# Editing a nanobody against a DUF4160 domain-containing protein

The target is a DUF4160 domain-containing protein from Alphaproteobacteria.

Target sequence: MMTTVTQIGKIKISVYADDHNPPHFHVASPEAVAIVRIRDVVVIGGDEAHAHVKVAIEWAKRHRERIALVWIEMNG

Starting nanobody, numbered sequentially along the chain: QVQLQESGGGLVQAGGSLRLSCAASGSTFSDYAYGWYRQAPGKQRELLASIYTDGSTNYADSVKDRFTISRDNAKNTVYLQINSLKPEDTAVYYCNSVLGILLDEDFFYWGQGTQVTVSS

Modelled complex:
Amino acid sequence: MMTTVTQIGKIKISVYADDHNPPHFHVASPEAVAIVRIRDVVVIGGDEAHAHVKVAIEWAKRHRERIALVWIEMNG
Amino acid sequence: QVQLQESGGGLVQAGGSLRLSCAASGSTFSDYAYGWYRQAPGKQRELLASIYTDGSTNYADSVKDRFTISRDNAKNTVYLQINSLKPEDTAVYYCNSVLGILLDEDFFYWGQGTQVTVSS
Repeated sequence: MMTTVTQIGKIKISVYADDHNPPHFHVASPEAVAIVRIRDVVVIGGDEAHAHVKVAIEWAKRHRERIALVWIEMNG
Repeated sequence: QVQLQESGGGLVQAGGSLRLSCAASGSTFSDYAYGWYRQAPGKQRELLASIYTDGSTNYADSVKDRFTISRDNAKNTVYLQINSLKPEDTAVYYCNSVLGILLDEDFFYWGQGTQVTVSS
């Protein structure tokens, strides 16, 4: 089960059910994927250097609370 | 840490309204975003409405234009006004905050919730 929190062009920011600690979100585009810890918006897996991931990180820094509330919905 | 207590539920006829309350105990109420959720028997919990620290809000499409989230920082309370209620809105309603994720990722508690039952 997955919920898309937002989409920036082809870049999806999503939260999965059955998500283990630390709470994290997923970035996916046709060119790149990453896993990012919600608490501090730090990439913990995937292609941190890719431009699509950097765009997602900047959005997530401004909307951390929104991602967190969706994570609580799916995993709390 | 912060304790949340839901209230204001009850039995209402379809088309009716209720105001749900989420009272927070603790000194950090205004520092965090809050969400209202609901869970019907056999269904997954769903996020209905969010209020962020800057006062902005977000709503699930299923309740947009019928539900309104608000907060009163002086009373440490988050509200959910639920209007034009339908039988499918029958559920236990819960509030929660981002506090557990932002400060202690292993610390998630749900209160007892408040039951909303909508009859035809």

All structures are predictions, and the binding outcomes are computed from their interfaces rather than measured.

## Y32→S, G35→D, T53→K and E105→D

With these edits spread over all three CDRs, predicted binding is much weaker than for the starting design. The binder's T53 normally hydrogen-bonds to target E65, once through its own backbone, while the other three positions only graze the target. Lysine might seem a natural partner for glutamate, but it may be too long to replace that close fit. The mutant cannot be placed reliably and no edit is isolated, so the starting design remains the incumbent.

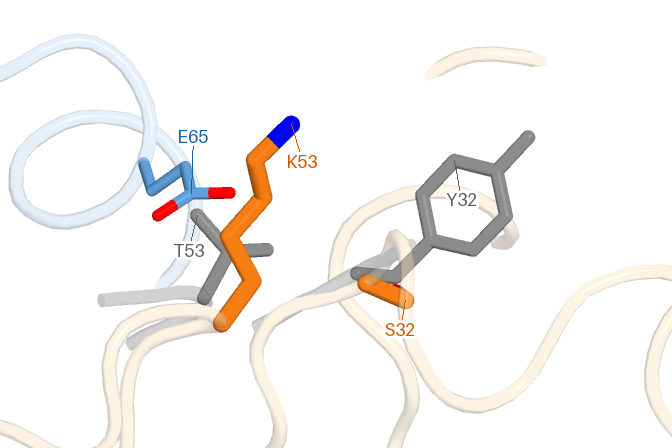
T53→K and Y32→S near target E65, with the mutant overlaid on the earlier pose; old side chains are gray, new ones orange and target residues blue. Here and below, any dashes link polar atoms that lie close in one sampled model; the description keeps to bonds found in a majority of the models.

## E105→V

This single CDR3 edit improves predicted binding. The glutamate only brushes target N21, whereas the valine settles against target P23, A68 and W71. That patch is nonpolar, and probably welcomes a small hydrophobic group more than a charge that needs water.

The neighbors adjust too. The binder's I101 gives up target P23, I38 and A68, its L103 reaches target R64 and E65, and its Y52 picks up target L69. The mutant becomes the incumbent.

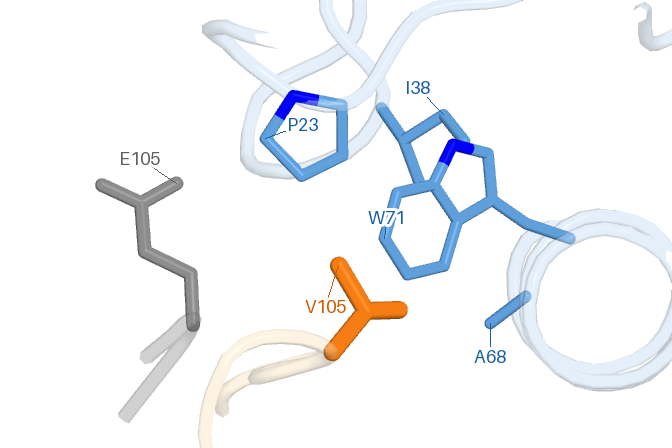
E105→V with target P23, I38, A68 and W71, the old binder overlaid on the new pose.

## Y52→W, T53→H, V98→Q and F108→K

The calculation strongly disfavors this mutant. In the incumbent, the binder's Y52 and T53 meet target E65, V98 rests on target A68 and L69, and F108 covers target W71, I72 and G76. The edits add bulk in CDR2 and put polar groups against a hydrophobic stretch of helix. Either could be costly, but there is no dependable pose to decide between them.

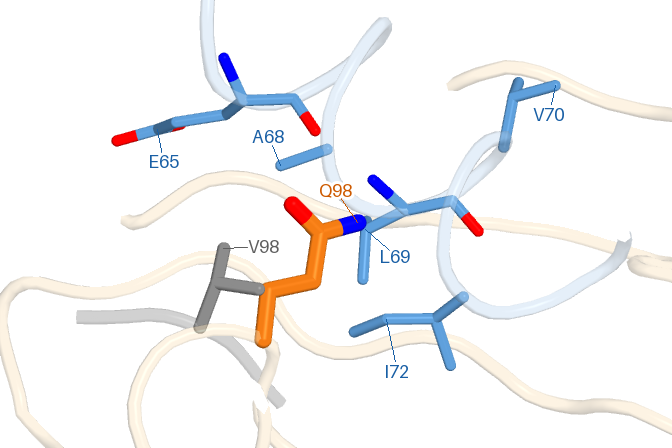
V98→Q overlaid on the earlier pose, with target E65, A68, L69, V70 and I72.

## V98→I

On its own, this CDR3 edit makes the design rank far lower. The valine lies against target A68 and L69, and isoleucine keeps its hydrophobic, branched character while adding just one carbon. Even so, the mutant has no trustworthy pose. The contacts do not explain so large a drop, and the incumbent keeps its valine.

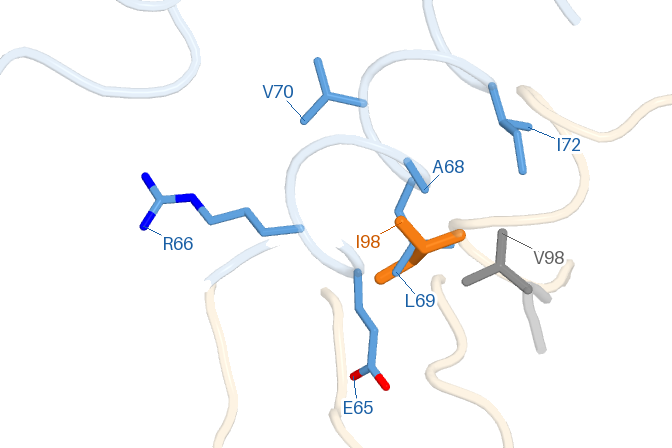
V98→I overlaid on the earlier pose, among target E65, R66, A68, L69, V70 and I72.

## N58→W, V98→I, F107→K and F108→S

Predicted binding is stronger with this combination. In CDR2, the binder's W58 lies against target R66, which the asparagine hardly reached; an indole ring is generally a good surface for arginine. In CDR3, I98 keeps target A68 and L69 and extends to I72. The binder's S108 retains target I72 but loses the phenylalanine's contacts with W71 and G76, and position 107 makes no lasting contact before or after.

Since V98→I alone was strongly disfavored, its effect appears to depend on context. Perhaps shrinking residue 108 makes room for it near target I72, though no mutant tests that directly. All four edits pass into the new incumbent.

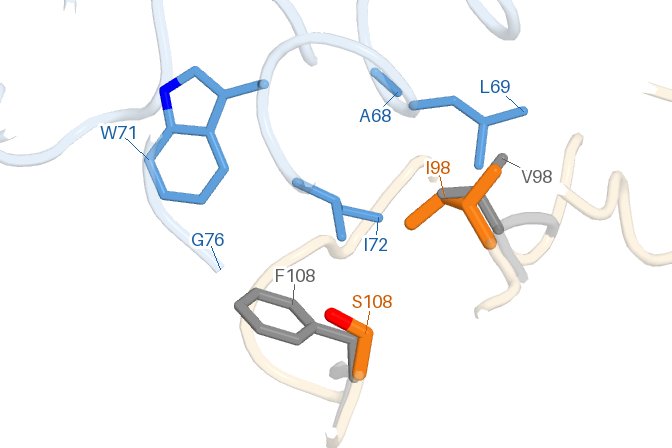
V98→I and F108→S beside target A68, L69, W71, I72 and G76.

## Y34→K, N96→P, I98→V and S108→L

Here predicted binding is sharply reduced. The binder's P96 nearly loses the contact that asparagine made with target I72, and V98 lets go of target A68. L108 adds target G76, while residue 34 stays marginal.

Elsewhere, the binder's T53 loses all contact with target E65, hydrogen bonds included. New hydrogen bonds from binder A33 to target E65 and from binder R45 to the backbone of target G76 apparently do not compensate. The pattern suggests a shifted fit, although no single edit can be blamed.

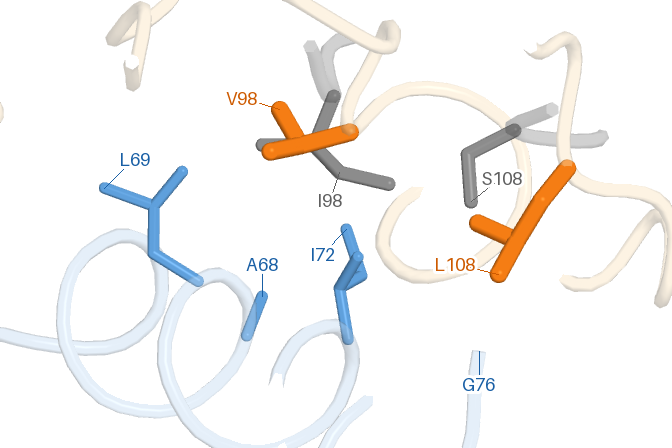
I98→V and S108→L with target A68, L69, I72 and G76.

## G35→L, L103→Y, V105→M and S108→Y

This mutant ranks well below the incumbent, and its placement is uncertain. Every edit enlarges a binder residue: G35 close to target L69, L103 against target R64 and E65, V105 in the patch around target W71, and S108 at target I72. Crowding is a reasonable guess, particularly at position 35, where glycine has no side chain to accommodate.

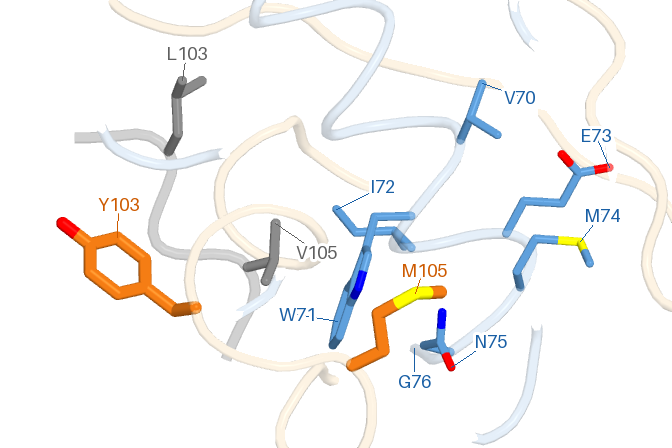
V105→M and L103→Y overlaid on the earlier pose, with target residues V70 through G76.

## A33→S and S50→T

These two small edits, in CDR1 and CDR2, are heavily disfavored by the calculation. The binder's A33 sits against target E65, and its S50 only skims target L69. Adding a hydroxyl to one and a methyl to the other looks mild, yet no convincing pose emerges. Space may be tight here, but the contacts offer no clear explanation.

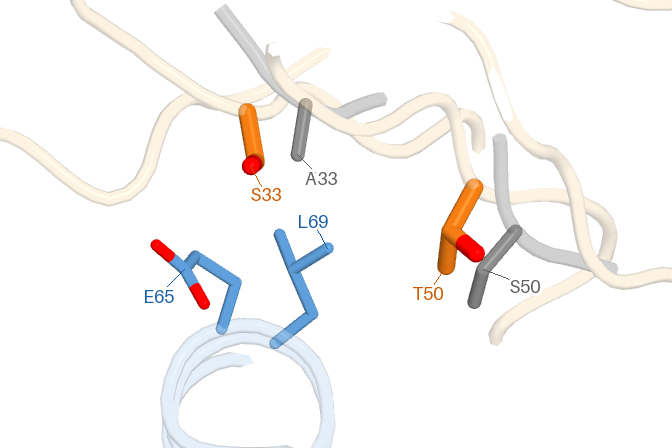
A33→S and S50→T near target E65 and L69.

## G35→A, S50→N, Y52→F and T53→R

Predicted binding falls a long way with this set, and the model cannot settle on a pose. The binder's G35 and S50 both grow beside target L69, and Y52 loses its hydroxyl where it spans target E65, R66 and L69. Arginine replaces the threonine that hydrogen-bonds to target E65. As with lysine earlier, an opposite charge at binder position 53 does not rescue the design, though its own effect is hidden among the other edits.

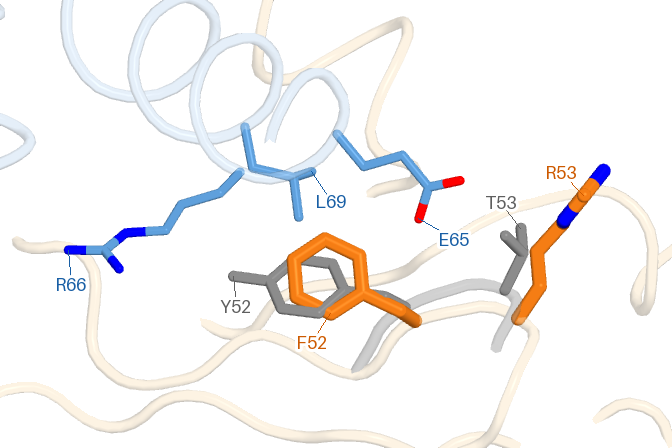
Y52→F and T53→R overlaid on the earlier pose, with target E65, R66 and L69.

## S50→W, I98→Y, L102→Q and V105→L

The design ranks far lower after these edits. The binder's I98 and V105 together cover target P23, A68, L69, W71 and I72, and both become larger, as does S50 beside target L69. Binder L102 has only a glancing contact with target R39 to lose. The added bulk may overfill the interface, but without a reliable pose that remains an inference.

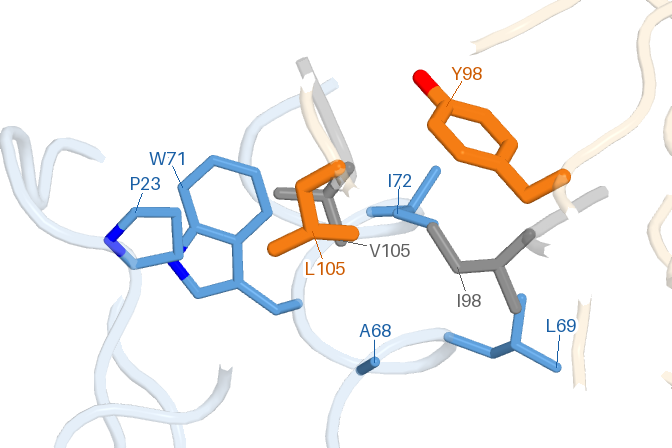
V105→L and I98→Y with target P23, A68, L69, W71 and I72.

## A33→H, Y34→F, N96→I and S108→G

For this mutant, predicted binding is much weaker and the pose is unresolved. Histidine puts a ring where the binder's small A33 meets target E65, while residue 34 has little contact to change. Binder N96 and S108 both touch target I72; one turns hydrophobic and the other loses its side chain. Isoleucine against isoleucine sounds attractive, but any benefit is invisible in this combination.

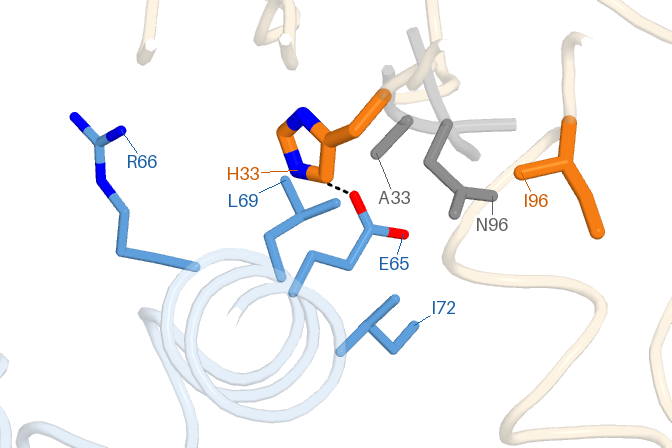
A33→H and N96→I near target E65, R66, L69 and I72.

## Y52→R, T53→L, G100→Q and S108→L

The calculation puts this mutant far behind the incumbent. CDR2 loses both the ring that lies over target E65, R66 and L69 and the hydroxyl next to E65. The binder's new R52 could also be repelled by target R66. In CDR3, residues 100 and 108 grow near target E65 and I72, respectively. The CDR2 edits are plausible culprits, but there is no credible pose to confirm it.

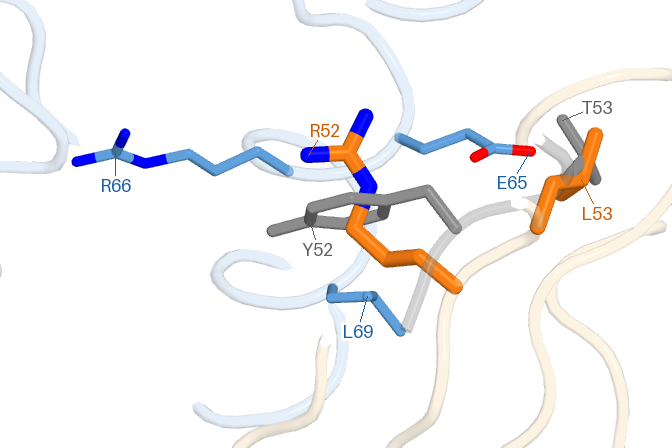
Y52→R and T53→L with target E65, R66 and L69.

## Y52→D and W58→S

With this CDR2 pair, predicted binding is greatly reduced. The binder's D52 still touches target E65, but brings a negative charge next to it and abandons target R66 and L69. S58 no longer holds target R66 either, and the unedited binder T53 comes away from target E65 entirely.

Binder I101 regains target P23, I38 and A68, evidently to little effect. Charge repulsion and the loss of both aromatic faces probably contribute together.

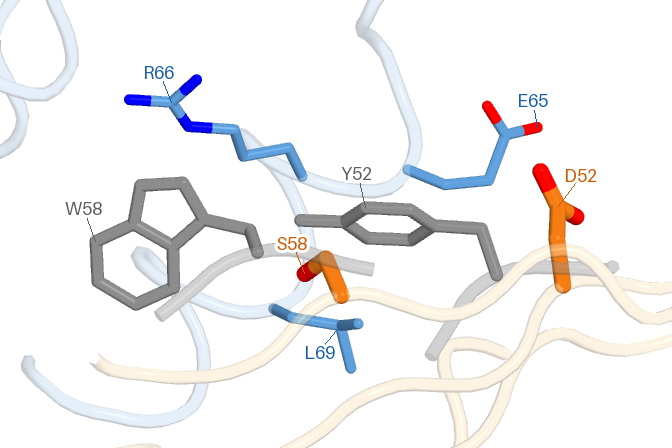
Y52→D and W58→S beside target E65, R66 and L69.

## G35→S, I98→V, G100→N and I101→V

This combination is strongly disfavored and gives no dependable pose. Of the edited binder residues, only I98 makes substantial contact, with target A68, L69 and I72. G35, G100 and I101 merely graze target L69, E65 and R64, respectively. Replacing two glycines could restrict the backbone or crowd the interface, but the contacts do not single out a cause.

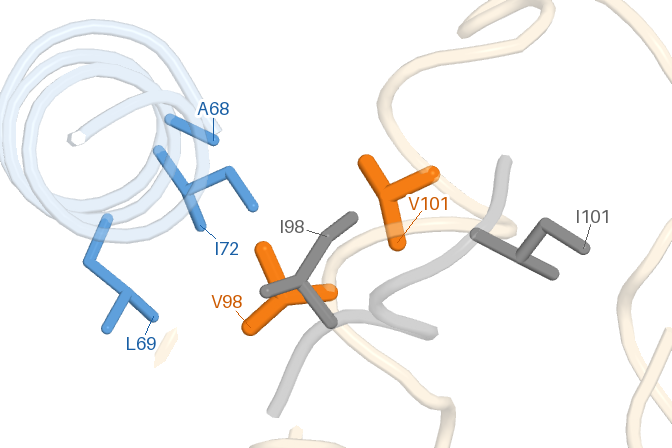
I98→V and I101→V with target A68, L69 and I72.

## W58→D, I98→V, G100→S and S108→L

Predicted binding is weaker with these edits, despite some appealing new contacts. The binder's D58 forms a salt bridge with target R66, and its S100 hydrogen-bonds to target E65. V98 and L108 touch the same target residues as their predecessors, while binder L103 loses target E65.

A salt bridge must pay for displacing water, so it may be worth less here than the tryptophan's broad contact. The accompanying edits leave that comparison open, and the incumbent stays.

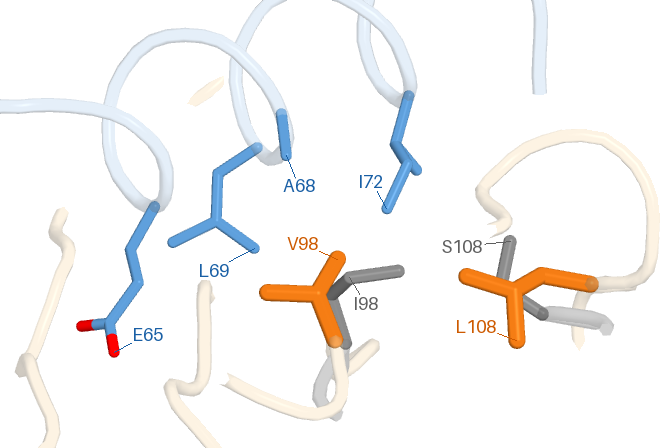
I98→V and S108→L near target E65, A68, L69 and I72.

## L99→N and G100→S

These adjacent CDR3 edits improve predicted binding. The binder's S100 now rests against target E65, which glycine scarcely touched, although the hydrogen bond seen in the previous mutant is absent. Residue 99 has no persistent target contact as either leucine or asparagine. Binder Y52 loses target L69, and binder L103 loses target E65.

Serine may fill a small gap, and asparagine may suit the loop better. Because G100→S also appeared in a lower-ranking mutant, the credit stays with the pair, and both enter the incumbent.

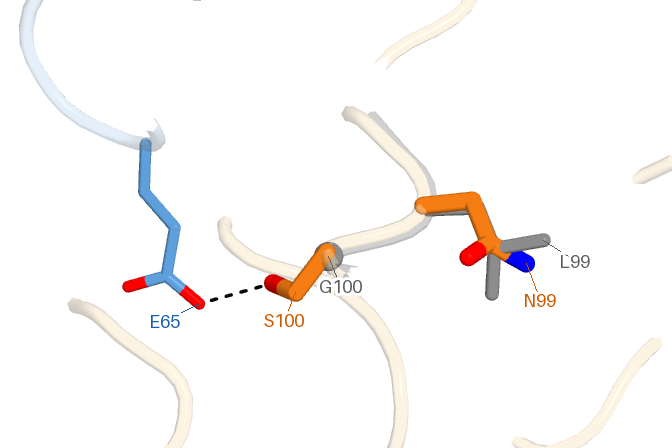
G100→S and L99→N with target E65.

## A33→Y, W58→Y, S97→F and V105→I

Against the updated incumbent, this mutant ranks far lower and cannot be placed with confidence. Large rings replace the binder's A33, at target E65, and S97, at the edge of target L69 and I72. The ring facing target R66 shrinks, and V105 gains a carbon in its nonpolar patch. The two large substitutions could obstruct the helix, so this says little about the conservative ones.

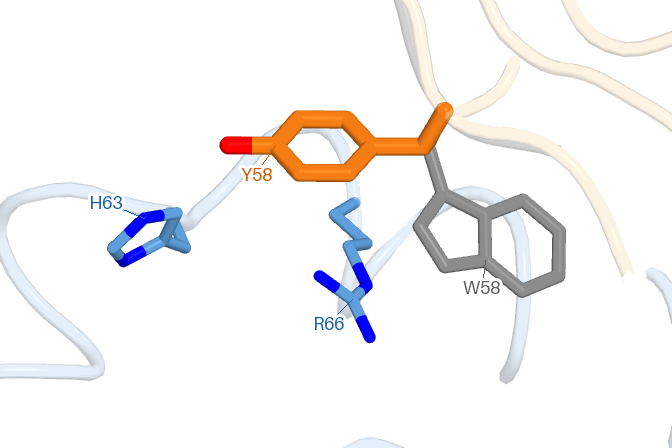
W58→Y overlaid on the earlier pose, with target H63 and R66.

## Y52→W

This lone CDR2 edit leaves predicted binding much weaker. The tyrosine contacts both target E65 and R66, whereas tryptophan keeps only E65. The neighboring binder T53 also loses its hydrogen bonds and all other contact with target E65. The larger ring seems to push CDR2 out of position, suggesting that shape matters here as well as aromatic character. The incumbent keeps its tyrosine.

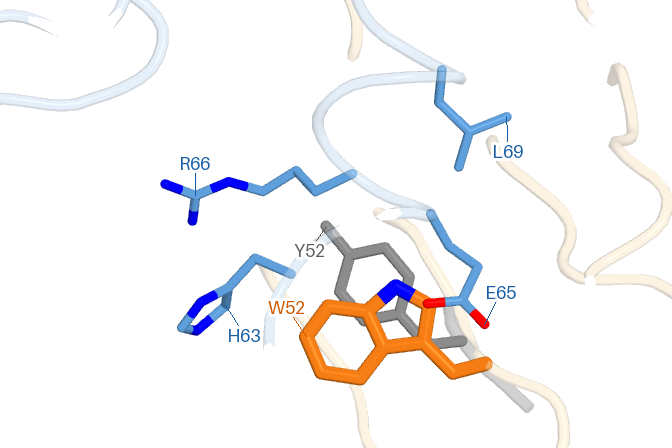
Y52→W among target H63, E65, R66 and L69.

## What this target wants from a binder

The best design overall carries N58→W, V98→I, L99→N, G100→S, E105→V, F107→K and F108→S. It ranks far higher than the start, and its interface is predicted with confidence.

Final sequence: QVQLQESGGGLVQAGGSLRLSCAASGSTFSDYAYGWYRQAPGKQRELLASIYTDGSTWYADSVKDRFTISRDNAKNTVYLQINSLKPEDTAVYYCNSINSILLDVDKSYWGQGTQVTVSS

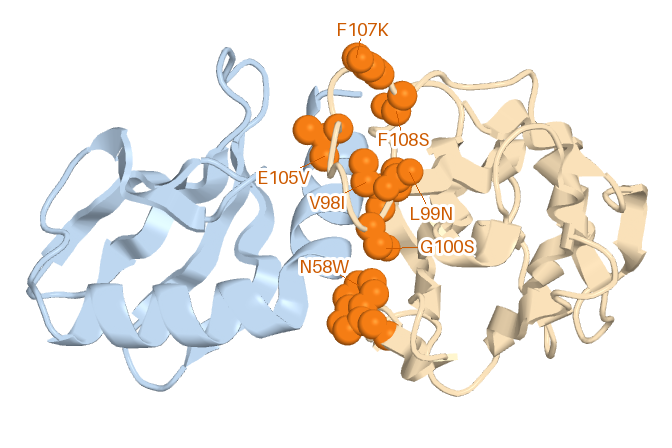
The whole final complex, with the target pale blue, the binder pale orange and side chains that differ from the start as orange spheres.

The predictions favor a close fit along the target helix from R64 to E73. At its charged end, target E65 takes hydrogen bonds from binder T53, with the small A33 and S100 alongside. Binder Y52 spans target E65 and R66, and W58 gives R66 a second aromatic partner. Every posed mutant that loses the T53 contacts ranks far lower.

Farther along, the favored side chains are hydrophobic and moderate in size. Binder V105 against target P23, A68, W71 and I72 is the clearest case, since that edit was tested alone. Binder I98 covers target A68, L69 and I72, but is favored only in combination with other edits, and the small polar N96 and S108 flank target I72. The framework contributes too: binder Y37 and W110 hydrogen-bond to the backbone of target L69 and G76, respectively, and binder L47 lies against target L69, V70 and E73.

The calculations argue against glutamate at binder position 105, and against tryptophan or, less cleanly, a negative charge at 52. Mutants that replace binder T53 or enlarge A33, G35 or S50 all rank far lower as well, though those edits always come in groups and so are best read as cautions.